The target is a DUF1858 domain-containing protein from Thermoflexus, possibly one domain of a longer chain. Its site combines loop residues with parts of the flanking helices, and the binder is an antibody Fv.

Target: MIDPEWSIEELMERYPASREILVRYGMWCPVCTLSGLETLADAARVYGVEIERLIREIESKARASS

Starting Fv: VH: QVQLVQSGAEVKKPGSSVKVSCKASGGTSRYSVISWVRQAPGQGLEWMGWILVGDGITNYAQKFQGRVIITADESSNTAYMELNSLKSEDTAVYYCAKLTIVSERRGGRVHHNFADIWGQGTMVTVSS VL: DIVLTQTPLSLPVSLGDQASISCRSSQSLLENYPIGAVHWYLQKPGQSPKLLIYKVSNRASGVPDRFSGSGSGTDFTLKISRVEAEDLGVYFCSQFGRYSELTFGAGTKLELK

Backbone model:
């Protein structure tokens, strides 16, 4: 289960598929050195994206890749 | 300074495909984003899609979904845009552009992307 | 989707005039941090677009200070304090939204009367 309180860095390590989903939402933290400084919940709040939808999309992408 | 140099003009028949190249003379990094934008004669700018070079992640405008394929070859610092099933309405100048990403804090981390460097354009003429 | 509406579409001027170009977004860009900025490009006849202003009000390298940008929310403005011949061409506003989609206004042609 994806934890909203993981840092973006932790999220990408555990769910590499998250990089594409984040970037498509305009969350360019995957390409900057500051990905360890914010949580998934913080990014969702700043970008106005429903956290539950974001998690479902990441999990769905990860299942399709496995 | 990075310069984007595109392949030469092309004349195509309807139903065919075109593949335009865009070489970054100053090089690219895995974090470079190359966008493709076209302009029909006398018309405005129309975004087609972008690619994040190192990851190969793409995003296509809905209008072009299914007809456009954007790729990149990191080793040659070249991006490509292929447009299939050409129609006369696809007659346009096709530009590549490198996006610059800057970040700032506004209650959290915010990113801004804008097309800082543009290629010279490639005229593609589709004639029946 | 964000729609950028530019007005006017054609702006006839005399050299030395002040010019003002409007870009209005279909949604407030201030209330959505990732899309809170408009960028401006100038395309001179026969040339590629060139970055003029980024993040609402920042001039790109080499852009004269007679160009200024302002605005927030839904309304953004590019001003030229005294038009010179080299300023003629088509001005586009642009934004890169929270769905990572690049959007352009339809353009404003700055031309001599």
């Amino acid at each position: 289960m994806i934890d909203p309180e993981w840092s973006i860095e932790e999220l990408m390590e555990r769910y590499p598929a998250s990089r594409e989903i984040l970037v498509r939402y305009g969350m360019w933290c995957p390409v900057c050195t500051l990905s360890g400084l914010e949580t998934l919940a913080d990014a969702a709040r700043v970008y106005g994206v429903e956290i539950e939808r974001l998690i479902r999309e990441i999990e769905s992408k990860a299942r399709a890749s496995s | 300074q990075v310069q984007l140099v595109q392949s030469g003009a092309e004349v195509k028949k309807p139903g065919s495909s075109v593949k335009v190249s865009c070489k970054a003379s100053g090089g690219t990094s895995r974090y470079s984003v190359i966008s493709w934008v076209r302009q029909a004669p006398g018309q405005g700018l129309e975004w087609m899609g972008w690619i994040l070079v190192g990851d190969g992640i793409t995003n296509y405008a809905q209008k072009f979904q299914g007809r456009v394929i954007i790729t990149a070859d990191e080793s040659s610092n070249t991006a490509y845009m292929e447009l299939n099933s050409l129609k006369s309405e696809d007659t346009a100048v096709y530009y590549c552009a490198k996006l610059t990403i800057v970040s700032e804090r506004r209650g959290g981390r915010v990113h801004h992307n804008f097309a800082d460097i543009w290629g010279q354009g490639t005229m593609v003429t589709v004639s029946s | 989707d964000i729609v950028l509406t530019q007005t006017p579409l054609s702006l006839p001027v005399s050299l030395g005039d002040q010019a003002s170009i409007s870009c209005r977004s279909s949604q407030s860009l201030l209330e959505n941090y990732p899309i809170g900025a408009v960028h401006w490009y100038l395309q001179k006849p026969g040339q590629s677009p060139k970055l003029l202003i980024y993040k609402v009000s920042n001039r790109a390298s080499g852009v004269p200070d007679r160009f200024s940008g302002s605005g927030s929310g839904t309304d953004f403005t590019l001003k030229i304090s005294r038009v010179e011949a080299e300023d003629l061409g088509v001005y586009f506003c642009s934004q890169f939204g929270r769905y990572s989609e690049l959007t352009f206004g339809a353009g404003t042609k700055l031309e001599l009367k």

The loop stretch from G26 to E38 is largely nonpolar, including W28, V31 and L34. Helices contribute R19, E20, V23, R24 and Y25 before it, and R45, V46 and Y47 after it. Binder residues are marked VH or VL and numbered sequentially along each chain; unmarked residues are the target's. Every structure and reported effect on binding comes from computation, not experiment. Each round modifies the incumbent, the best design so far, and is compared with it.

Round 1 tests VH H111I in CDR-H3, where the histidine lies against W28 and C29 and hydrogen-bonds to Y47 through both backbone and side chain. By the model, the variant is less likely to bind and is dropped. It cannot be placed reliably on the target, so its contacts are unknown. Isoleucine probably cannot substitute for a flat, polar ring here.

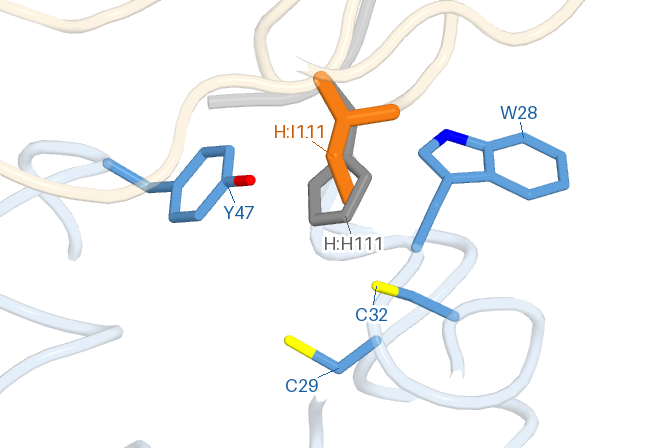
VH H111I near W28, C29, C32 and Y47, with the old side chain gray, the new one orange and target residues blue. These views use one predicted model apiece and draw its polar contacts as dashes; some don't hold up in repeat predictions, and the text doesn't count them.

Round 2 makes VH Y31S in CDR-H1, replacing a tyrosine that rests on V31. The model finds this design more likely to bind, and it becomes the incumbent. Serine only grazes V31, so added contact does not explain the gain; the ring may have crowded this edge of the site.

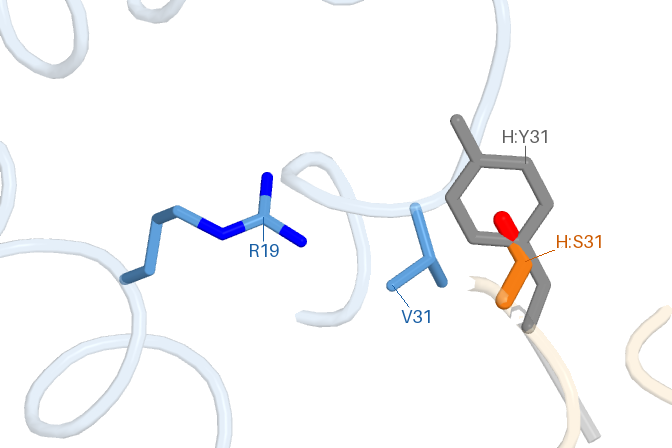
VH Y31S with R19 and V31.

In round 3, VH I57L alters a CDR-H2 residue that touches E20 and V23. Binding is predicted to be less likely, so isoleucine stays. Leucine meets the same two residues, leaving the loss unexplained, though branching nearer the backbone may fit this helix better.

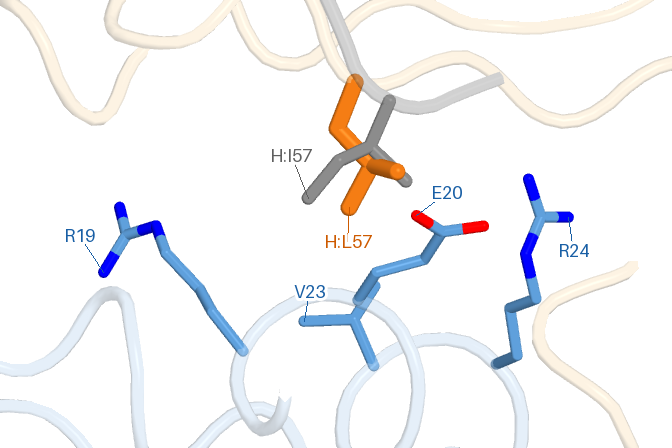
VH I57L beside R19, E20, V23 and R24.

Round 4 introduces VH N113P, at a CDR-H3 asparagine lying against W28. The variant is more likely to bind, by the model, and is carried forward. Proline still meets W28, while VH S31 and VH I101 now contact V31 and VH H111 reaches C32. Two hydrogen bonds go, from the VH H111 side chain to Y47 and from VL S100 to W28. Proline may stiffen the CDR in a shape whose nonpolar fit outweighs them.

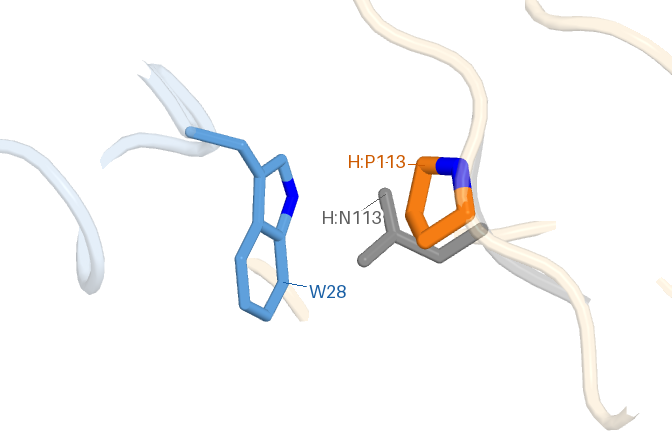
VH N113P next to W28.

Round 5 tries VH R109I, where the CDR-H3 arginine lies along L34 and E38. The model rates it less likely to bind, and it is set aside. Isoleucine keeps E38 but trades L34 for A43, V46 and Y47. Its backbone hydrogen-bonds to Y47, while that of VH H111 no longer does. The cost plausibly comes from this shift of the CDR.

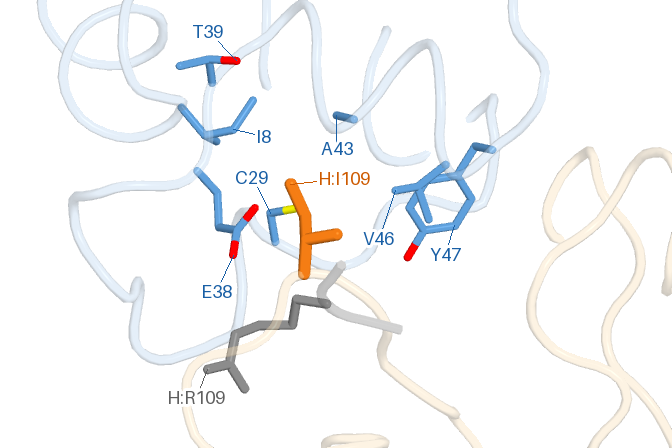
VH R109I among target residues including E38, A43, V46 and Y47.

Round 6 makes VL L102Q at a CDR-L3 position without lasting target contact. The modelled likelihood of binding is essentially unchanged, and the incumbent stands. Glutamine also stays clear of the target, which probably explains the tolerance, although VH N59 picks up a hydrogen bond to R24.

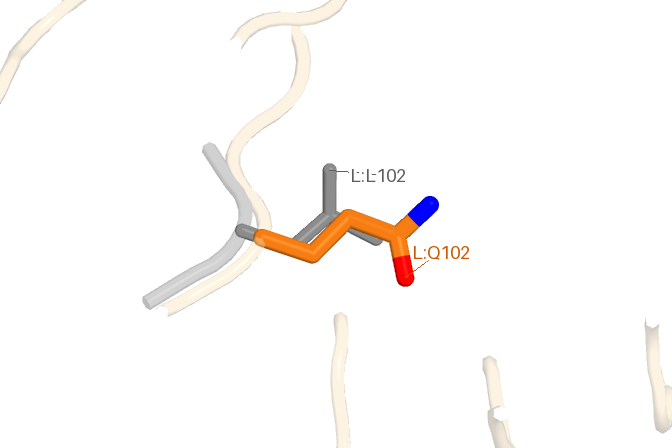
VL L102Q, with no target residue near enough to draw.

In round 7, VL S100R replaces the CDR-L3 serine that hydrogen-bonds to the backbone of V23 and G26. This design is far less likely to bind, by the model, and is discarded. No dependable complex emerges. A small hydroxyl can tuck against the target backbone, where a long, charged arginine probably has no room.

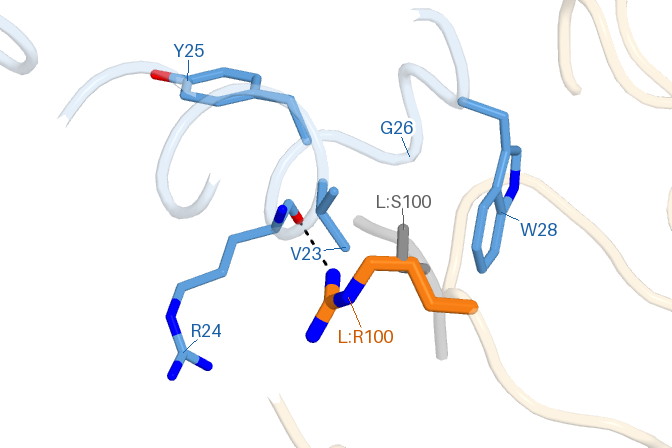
VL S100R with V23, R24, Y25, G26 and W28.

Round 8 combines VH R109I with VL I35N/V38L/L102Q. Of the old residues, only VH R109 steadily touches the target, at L34 and E38. The model judges the combination more likely to bind, and all four substitutions are kept. This time VH I109 retains L34 and E38, VL N35 meets Y47, and VH H111 adds contacts with M27 and Y47. VL L38 and VL Q102 stay off the target. Since VH R109I alone was unfavorable, the VL changes may help seat CDR-H3, but none can be credited individually.

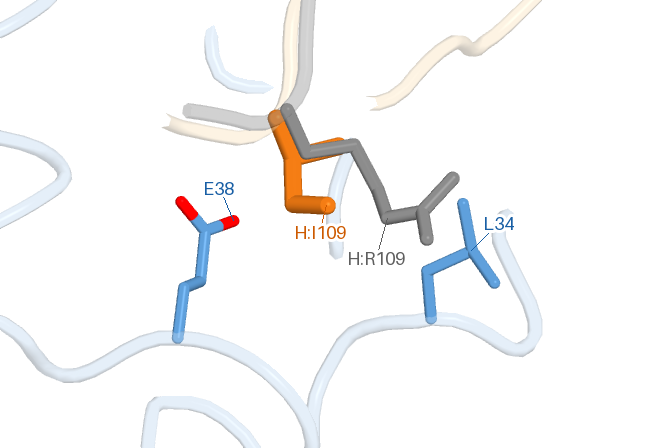
VH R109I beside L34 and E38.

Round 9 tests VH S31V/L52I/T58S/R105T. Beforehand, VH S31 and VH L52 touch V31, the VH T58 backbone hydrogen-bonds to R24, and VH R105 brushes L37. Binding becomes less likely in the model, so none is retained. VH I52 reaches V23 as well as V31, and VH S58 preserves the backbone bond, but VH V31 and VH T105 lose touch with the target. Those losses may outweigh new contacts from VH V33 to V31 and VH I109 to L37.

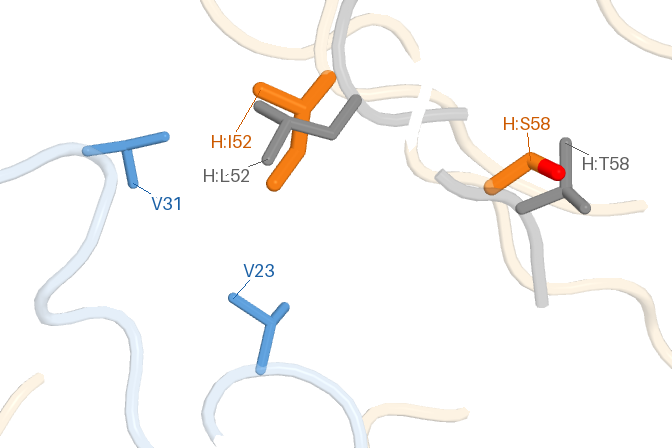
VH L52I/T58S with V23 and V31.

Round 10 pairs VH L52T with VL Y99L, whose original side chains rest on V31 and Y25 respectively. The pair is predicted to be less likely to bind and is rejected. Both contacts persist, but the salt bridge from VH D55 to R19 disappears, as does the contact of VH H111 with C32. The smaller side chains may support the interface less well; their effects cannot be separated.

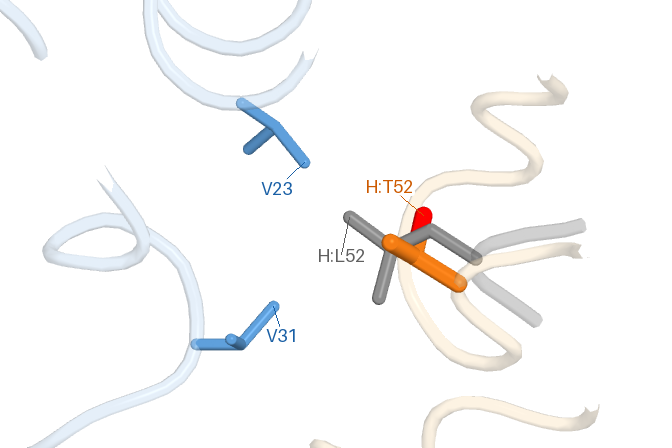
VH L52T near V23 and V31.

Round 11 makes VL P34G/G36L in CDR-L1. The proline lies against Y47, and the glycine has no steady partner on the target. By the model, this variant is more likely to bind, and it takes over as incumbent. VL G34 only skims Y47 and VL L36 makes no lasting contact, but VL Y33 now meets V46. Moving the flexible glycine may let the CDR settle against this helix.

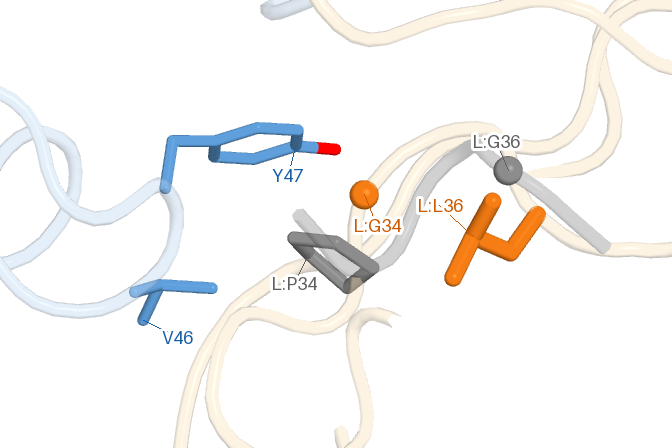
VL P34G/G36L with V46 and Y47.

In round 12, VL R98Y/Y99P changes an arginine that lightly touches R24, Y25, G26 and Y47, and the tyrosine resting on Y25. The model considers the result less likely to bind, and the incumbent remains. VL Y98 takes over Y25, VL P99 merely grazes R24, and VL Y33 loses V46. Proline may distort CDR-L3, though either substitution could be responsible.

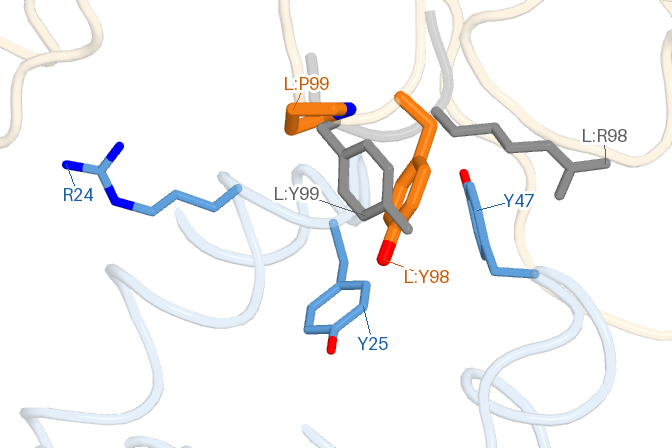
VL R98Y/Y99P near R24, Y25 and Y47.

Round 13 joins VH I109Y/P113N to VL L36E/Q102L. VH I109 contacts L34 and E38, VH P113 contacts W28, and neither VL residue steadily meets the target. The design is far less likely to bind, by the model, and is dropped. The new VH residues keep those partners, VH G107 and VL N32 gain hydrogen bonds to R45, and VL F96 meets W28, but VH H111 loses M27. The contacts hardly explain so large a fall. Undoing the favorable proline probably contributes.

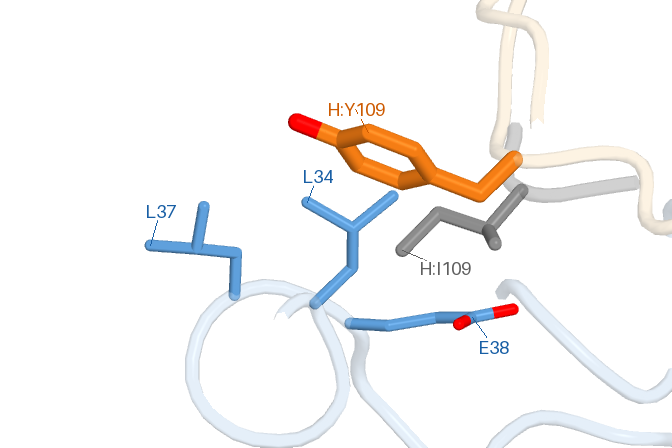
VH I109Y with L34, L37 and E38.

Round 14 tries VH H111S with VL Y99P. The histidine touches M27, W28, C29, C32 and Y47 and bonds to Y47 through its backbone; the tyrosine lies on Y25. The model makes binding far less likely, and both are discarded. Serine only brushes G26, M27, W28 and Y47, and VL P99 sits against R24 instead of Y25. VH I109 leaves L34 for A43 and a backbone bond to Y47, resembling round 5. Removing the ring likely hollows out the interface, although the proline may share the blame.

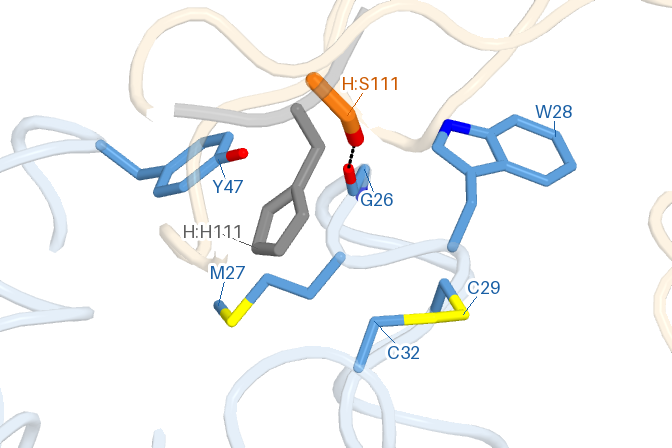
VH H111S amid G26, M27, W28, C29, C32 and Y47.

Round 15 makes VL R98G, removing a side chain from the residue that lightly touches R24, Y25, G26 and Y47. The variant is predicted to be about as likely to bind as the incumbent, which stays. Glycine still grazes all but Y47, suggesting that the arginine adds little.

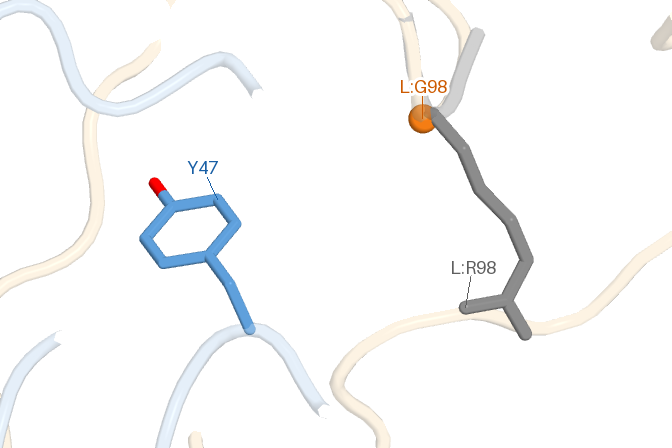
VL R98G near Y47.

The best design is that of round 11, carrying VH Y31S/R109I/N113P and VL P34G/I35N/G36L/V38L/L102Q. By the model, it is far more likely to bind than the starting Fv, and its interface is predicted with confidence.

Final Fv: VH: QVQLVQSGAEVKKPGSSVKVSCKASGGTSRSSVISWVRQAPGQGLEWMGWILVGDGITNYAQKFQGRVIITADESSNTAYMELNSLKSEDTAVYYCAKLTIVSERRGGIVHHPFADIWGQGTMVTVSS VL: DIVLTQTPLSLPVSLGDQASISCRSSQSLLENYGNLALHWYLQKPGQSPKLLIYKVSNRASGVPDRFSGSGSGTDFTLKISRVEAEDLGVYFCSQFGRYSEQTFGAGTKLELK

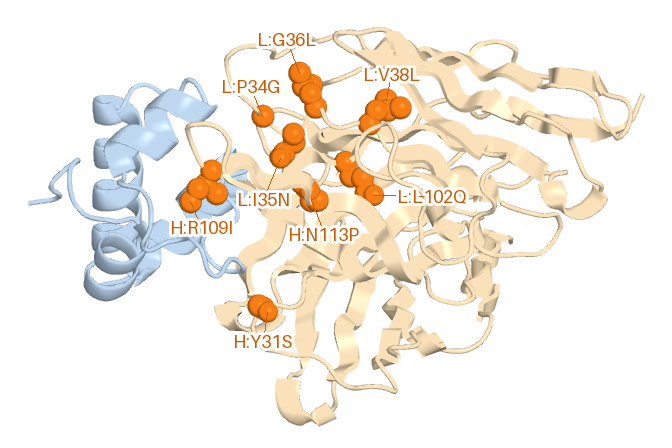
The final complex, with the target pale blue, the binder pale orange and side chains that differ from the start as orange spheres.

The predictions favor a close, mostly nonpolar fit around W28 and V31, provided by VH V33, VH W50, VH L52, VH I101 and a proline at VH 113, with a small serine at VH 31. They favor histidine at VH 111, between the target's loop and Y47, and serine at VL 100, against the backbone of V23 and G26. Along the neighboring helix, VH D55 pairs with R19, VH T58 and VH N59 bond to R24, and isoleucine is preferred to leucine at VH 57. Tyrosines at VL 33 and VL 99 cover V46 and Y25, although neither is tested alone. Isoleucine at VH 109 suits L34 and E38 only alongside the VL changes. The model disfavors replacing VH H111, putting a bulky charged residue at VL 100, and combinations that shift CDR-H3 away from L34 or remove VL Y99.